# Side-chain requirements for a nanobody against a Lon proteolytic domain-containing protein

The target is a Lon proteolytic domain-containing protein from *Oscillibacter* sp. KLE 1728.

Target sequence: MSLDEPAADLAAVIALASSYLDRPVPADLVAIGEVGLTGELRSVSQLGQRVSEVRRLGFTQCLIPSRRTGELAAPAGLRLIPVRNIGEAIRAALRPSE

Starting nanobody, numbered sequentially along the chain: QVQLVESGGGLVQAGGSLRLSCTASGRTFSIAAMAWFRQAPGKEREFLATVIWSSGGTYYMDSVKGRFTISRDKGKNTVYLQMDSLKPEDTAVYYCTAAVRDSRYTVYWGQGTQVTVSS

Computed backbone of the complex, before any changes:
């Protein structure tokens, strides 16, 4: 598994929301983030390395915790989407494209 | 395969409380997160709350924040929904869901349990 368990929390919640909304998660989007006890998104270890691997795998969008977004430069061709909590993440991952 | 069985629904007076339970069972699986949804007659399904299985972290939609509490018991593979200060608007079929830890986060749904809140 390319992500450890805490870093995959956000993806699990988005999968639950996607099943409910009958809206697929965009094929080019990955979510990285740990969910804290109150629903807040926490930074994860080695975020820069994880983001670089996401780009290598061909994804073009990556949801990341917004707490430390200013410290991370996006690789070329990858859009980093900072989100503060689960609600923002769901809206960003499952909104209509346009 | 994972099966989810909800219980605890029923008829309750406005202002009252109910506690729903949902137990996951089956061969070899690992839960990543569980959640509760509901569907009132003539309405679309509504996401209510989720709990992260490993950490116990929770998230609530605004419609139920402060009135509903999600919790889990890892030893029993069971998620709970404590519902307080119930209103007639809370009348719905309540569904338990689970995302399992596999390559796609497969989501399983329970059959639903009816909650009816009378005035």
């Amino acid at each position: 598994m390319s992500l450890d368990e805490p870093a995959a929390d956000l993806a699990a919640v988005i999968a639950l929301a996607s099943s409910y909304l009958d809206r697929p998660v965009p094929a080019d989007l990955v979510a990285i983030g740990e969910v804290g006890l109150t629903g807040e998104l926490r930074s994860v270890s080695q975020l820069g390395q994880r983001v670089s691997e996401v780009r290598r795998l061909g994804f073009t969008q990556c949801l990341i915790p917004s707490r430390r977004t200013g410290e991370l430069a996006a690789p070329a061709g990858l859009r980093l989407i900072p989100v503060r909590n689960i609600g923002e993440a769901i809206r960003a991952a499952l909104r209509p494209s346009e | 395969q994972v099966q989810l069985v909800e219980s605890g629904g029923g008829l309750v007076q406005a202002g009252g409380s109910l506690r729903l339970s949902c137990t996951a069972s089956g061969r070899t699986f690992s839960i990543a997160a569980m959640a509760w949804f509901r569907q009132a007659p003539g309405k679309e399904r509504e996401f209510l709350a989720t709990v992260i299985w490993s950490s116990g972290g929770t998230y609530y939609m605004d419609s139920v924040k402060g009135r509903f509490t999600i919790s889990r018991d890892k030893g029993k593979n069971t998620v709970y929904l404590q519902m307080d200060s119930l209103k007639p608007e809370d009348t719905a079929v309540y569904y338990c869901t689970a995302a399992v830890r596999d390559s796609r986060y497969t989501v399983y749904w329970g059959q639903g349990t009816q909650v009816t809140v009378s005035s």

However plausible they seem, the structures and binding effects described here are computed, and none has been measured.

## CDR3 and the flank of CDR2

The first mutant, A99V, is a poorer predicted binder than the starting design, which remains the baseline. A99 lies in CDR3 and rests its methyl group against L16 in a target helix. With valine there, the nanobody cannot be placed reliably on the target, so no new contacts are available to explain the loss.

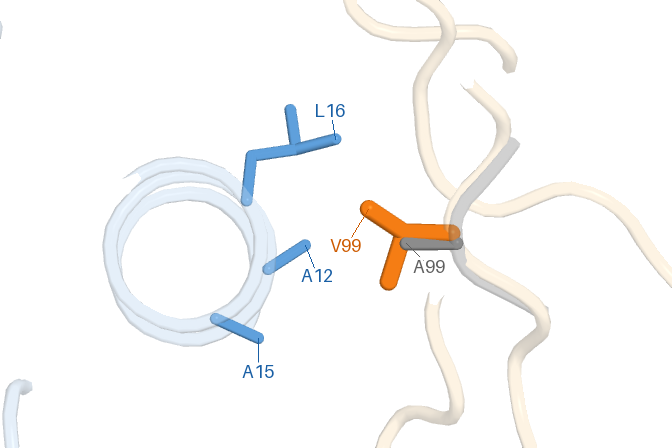
The A99V substitution near target A12, A15 and L16, with the old side chain in gray, the new one in orange and target residues in blue. The close-ups each come from a single predicted structure, whose polar contacts are dashed; the text goes by what most predictions agree on, which may be fewer bonds.

Y59L, in CDR2, is predicted to be harmful and is also discarded. The tyrosine lies against target I86 and G87 and forms a hydrogen bond to the G87 backbone. A leucine side chain cannot make that bond, but this explanation is tentative because the modelled complex is again uncertain.

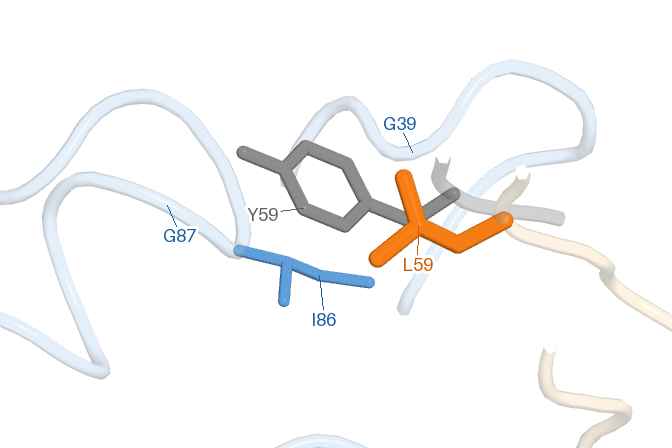
The Y59L substitution with target G39, I86 and G87.

## The CDR1 loop

With S30G+I31L, predicted binding is essentially unchanged, and neither substitution is kept. Neither position makes lasting contact with the target before or after the change. Binder Y59 loses its packing against target G87, at no evident cost.

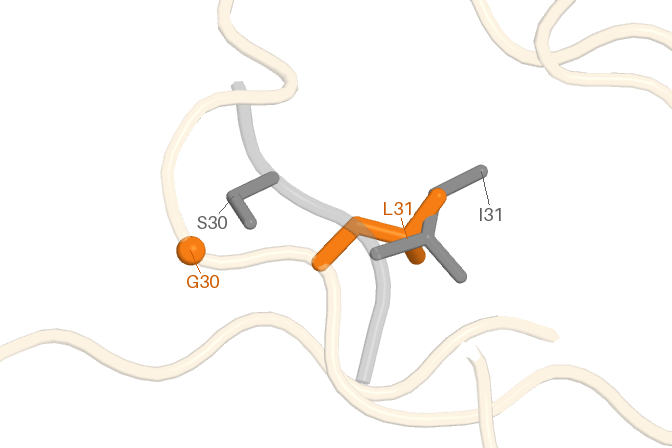
The S30G+I31L substitutions, with no target residue near enough to be drawn.

## CDR2 and its neighbours at the target helix and strand

For I52F+A99V, the modelled interaction gets stronger, and this mutant becomes the baseline. I52 in CDR2 touches target D9 in the helix and V35 in a strand. Phenylalanine keeps these contacts and also reaches target V13. Valine at binder position 99 retains target L16 and adds A12. Elsewhere, binder A35, S54 and Y105 gain contact with target L16, E5 and A8, respectively, while binder R45 and F47 lose packing against target Y20, as does binder Y59 against target G87.

The larger nonpolar side chains plausibly fill the space along the helix more completely, although this mutant cannot divide the credit between them. It does show that a substitution predicted to be harmful alone can belong to a favorable pair.

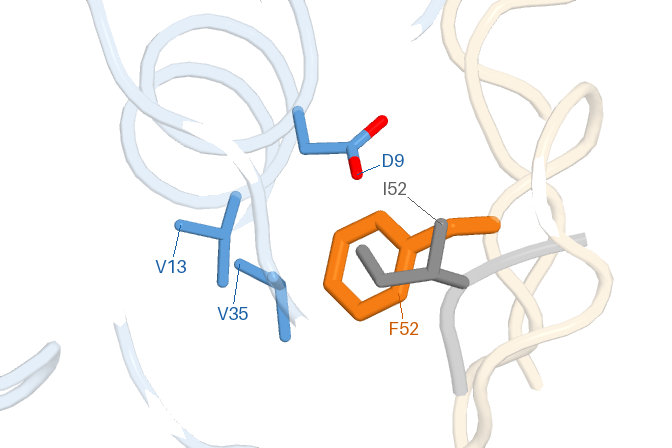
The I52F substitution with target D9, V13 and V35.

Y59L, made on this new baseline, is predicted to be advantageous and is carried forward. By now the tyrosine only grazes target G39, whereas leucine settles against both G39 and I86. The reversal probably reflects context: the tyrosine no longer has a hydrogen bond to lose, and a compact aliphatic side chain suits the nonpolar surface of target I86.

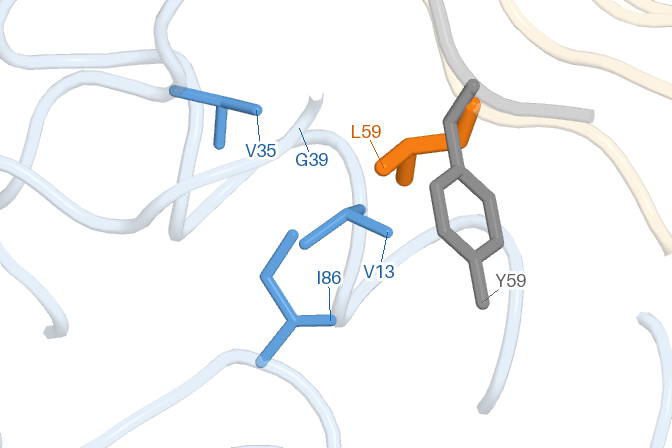
The Y59L substitution with target V13, V35, G39 and I86.

S55R improves predicted binding and joins the baseline. The short CDR2 serine makes only glancing contact with target D9, V35 and L37. Arginine forms salt bridges with target D9 and E34, lies along E34 and donates a hydrogen bond to the V35 backbone. Its length and positive charge appear well matched to this acidic patch. Binder R101 also gains a hydrogen bond to the backbone of target L3. In exchange, binder S54 loses a hydrogen bond to target E5, and binder L59 no longer sits against target G39 and I86.

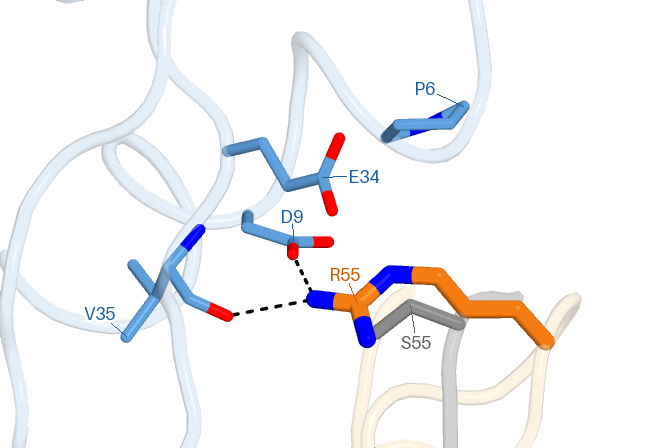
The S55R substitution with target P6, D9, E34 and V35.

I31L on its own is predicted to be harmless but offers no gain, so the baseline stands. Neither isoleucine nor leucine engages the target consistently, in agreement with the earlier CDR1 mutant.

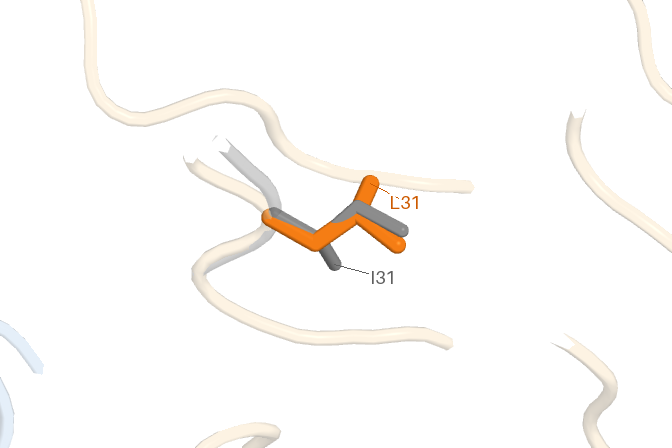
The I31L substitution, with no target residue close enough to show.

The reversion F52I reduces predicted binding, and phenylalanine is retained. Isoleucine still meets target D9 and V35 but falls short of V13. Binder R55 loses its bonds to target D9 and the V35 backbone, and binder R101 loses its bond to target L3. New contacts from binder F37, S54 and T58 to target L16, D9 and L37, respectively, apparently do not compensate. This mutant isolates a benefit of F52 in the current baseline, while leaving the contribution of V99 open.

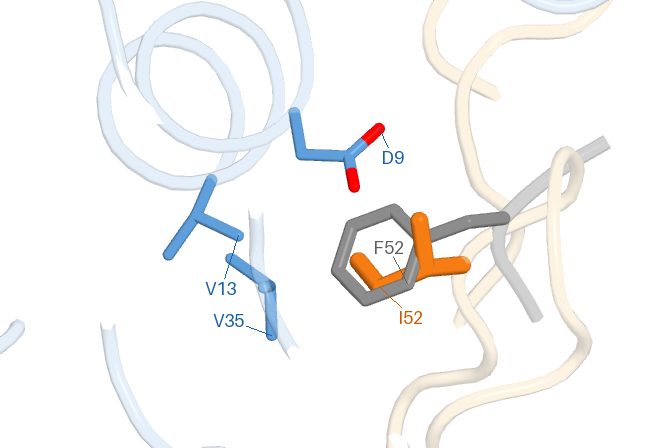
The F52I substitution with target D9, V13 and V35.

T106V, in CDR3, leaves predicted binding about the same and is not adopted. The position lies between the contact residues Y105 and V107 of the binder, yet neither threonine nor valine holds a contact of its own. Exchanging a hydroxyl for a methyl group therefore seems to matter little, even though the hydrogen bond from binder R101 to target L3 disappears.

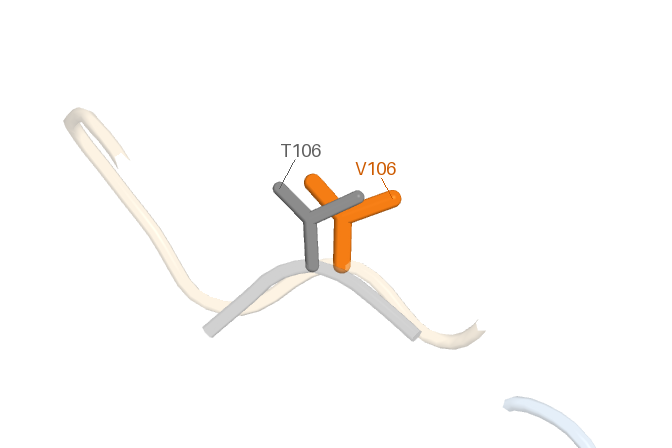
The T106V substitution, with no target residue within drawing distance.

F52L is predicted to be damaging and is rejected. Like isoleucine, leucine maintains contact with target D9 and V35 but misses V13, and binder R55 again loses its bonds to D9 and the V35 backbone. Binder S54 now touches target P6, and binder K74 forms a salt bridge with target D4, without restoring the modelled interaction. The two aliphatic replacements suggest that position 52 needs the reach or flat shape of a ring as well as hydrophobicity.

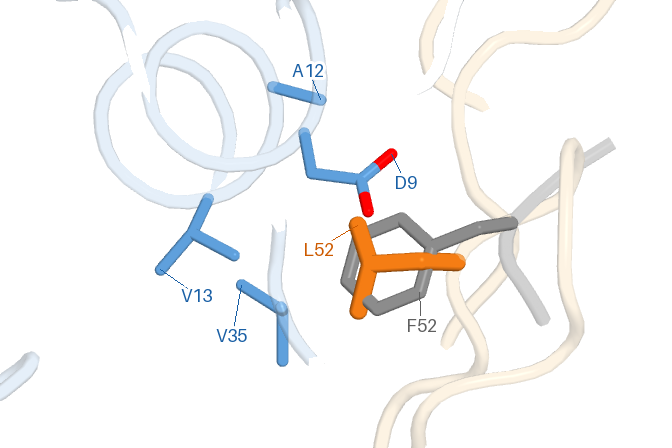
The F52L substitution with target D9, A12, V13 and V35.

G57S, also in CDR2, is predicted to be tolerated, with no advantage over the baseline, and is left out. Neither residue has a persistent partner on the target. Binder W109 gains packing against target Y20, while binder R55 and R101 lose their hydrogen bonds to the target backbone, with little net effect.

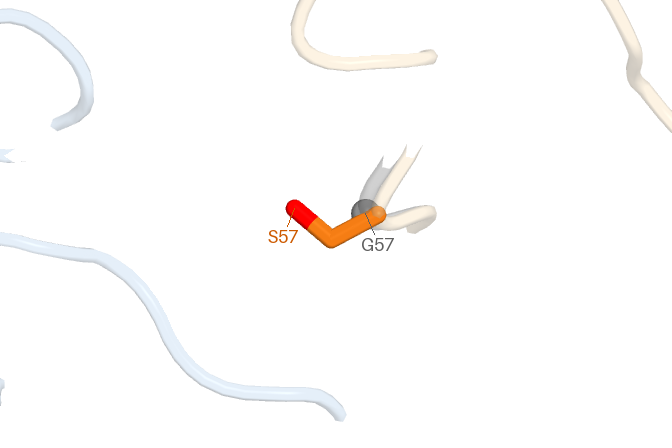
The G57S substitution, with no target residue near enough to appear.

Predicted binding is likewise about unchanged by S54R, and serine stays. S54 touches target E5, so an arginine might be expected to form a salt bridge there, but it makes no stable contact at all. The contrast with S55R suggests that a positive charge near acidic residues helps only when its position lets it engage them.

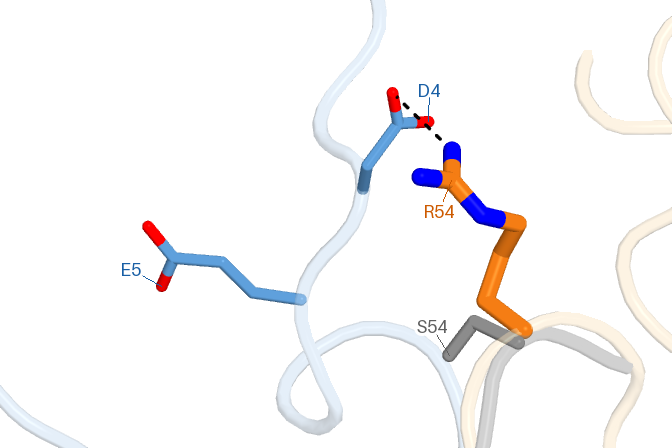
The S54R substitution with target D4 and E5.

## CDR3 and CDR2 along the helical face

The V99I+Y105L mutant is a poorer predicted binder, and both CDR3 substitutions are dropped. Isoleucine touches target A12 and L16, just as valine does. At binder position 105, tyrosine covers target A8 and A11, whereas leucine shifts to A11 and A15. Binder F37 replaces A35 against target L16, binder L59 regains target G39 and I86, and binder R55 loses its bonds to target D9 and V35. Extra bulk at 99 or removal of the ring at 105 could alter how the nanobody sits on the helix, but their effects cannot be separated.

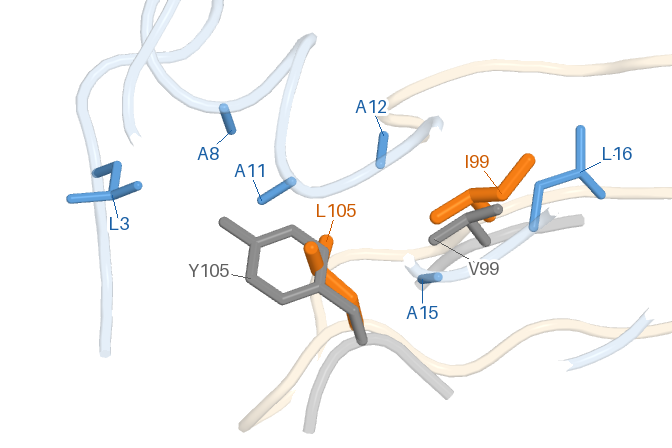
The V99I+Y105L substitutions with target L3, A8, A11, A12, A15 and L16.

With F52W, the modelled interaction gets weaker, so the baseline keeps phenylalanine. Tryptophan preserves the contacts with target D9, V13 and V35 and even adds a hydrogen bond to the D9 backbone. The contacts thus do not explain the result, although the larger indole may fit the site less comfortably.

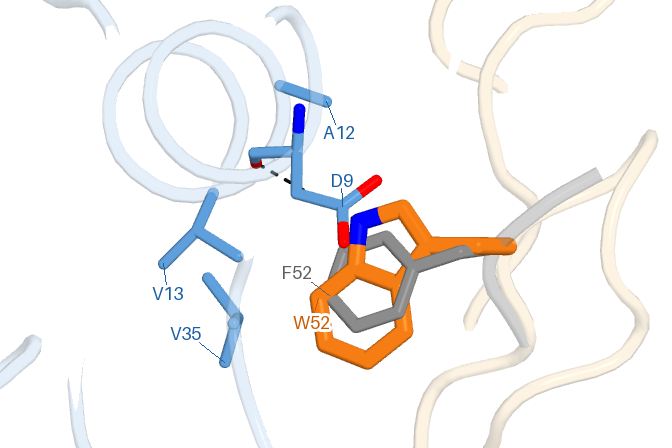
The F52W substitution with target D9, A12, V13 and V35.

R101N, in CDR3, is predicted to be roughly neutral and is not carried forward. Asparagine preserves the hydrogen bond to the backbone of target L3 but gives up the salt bridge to E5, which may be too exposed to water to contribute much. Binder R55 also loses its salt bridge to target D9, its packing against E34 and its hydrogen bond to V35. Since these losses are tolerated here, similar ones are unlikely to be the whole explanation for the earlier unfavorable mutants.

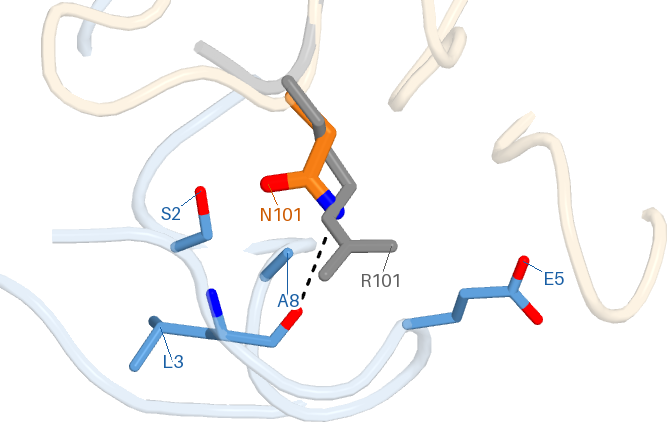
The R101N substitution with target S2, L3, E5 and A8.

V107S reduces predicted binding and is set aside. The CDR3 valine nestles against target A15, L16 and S19, and serine trades this packing for a hydrogen bond to the A15 backbone. Binder V99 picks up target A15, while binder R55 loses its bond to target V35. A small polar group seems a poor replacement for nonpolar coverage of this stretch of helix.

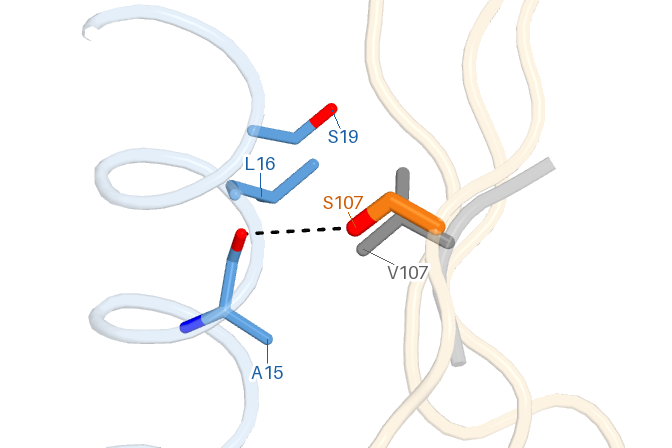
The V107S substitution with target A15, L16 and S19.

## The interface as a whole

The best design is I52F+S55R+Y59L+A99V. It is a far better predicted binder than the starting nanobody, and its interface is modelled with moderate confidence.

Final sequence: QVQLVESGGGLVQAGGSLRLSCTASGRTFSIAAMAWFRQAPGKEREFLATVFWSRGGTLYMDSVKGRFTISRDKGKNTVYLQMDSLKPEDTAVYYCTAVVRDSRYTVYWGQGTQVTVSS

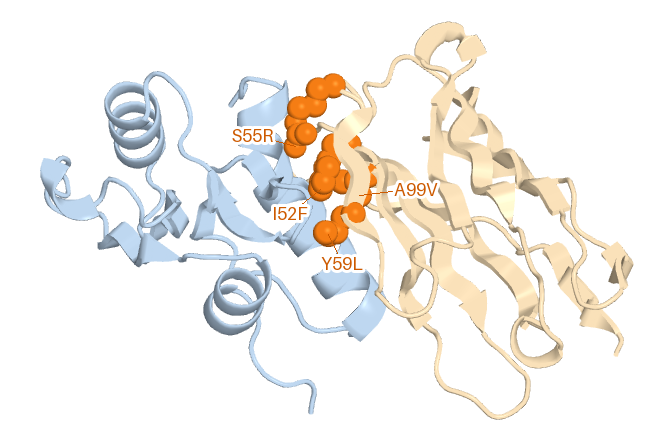
The whole final complex, with the target in pale blue, the binder in pale orange and the side chains that differ from the start as orange spheres.

The predictions favor a binder that covers the target helix from A8 to Y20 with closely fitting, largely nonpolar side chains. The clearest preferences are for phenylalanine at binder position 52, spanning target D9, V13 and V35, and for valine over serine at 107. Binder V99 and Y105 extend this surface, although both are supported only by paired substitutions. Alongside it, arginine at binder position 55 complements target D9 and E34. Leucine at 59 is favored only after I52F+A99V, and its own contacts do not persist in the final model. In the binder framework, F37 and R45 meet target Y20 and W109 hydrogen-bonds to target S19, but these positions remain untested.

The predictions argue against isoleucine, leucine or tryptophan at binder position 52, serine at 107, the V99I+Y105L pair, and either A99V or Y59L alone in the starting sequence. They are largely indifferent to the substitutions tried at 30, 31, 54, 57, 101 and 106. Overall, they favor nonpolar side chains of suitable size along the helix and a positive charge placed where it can reach the target's acidic patch.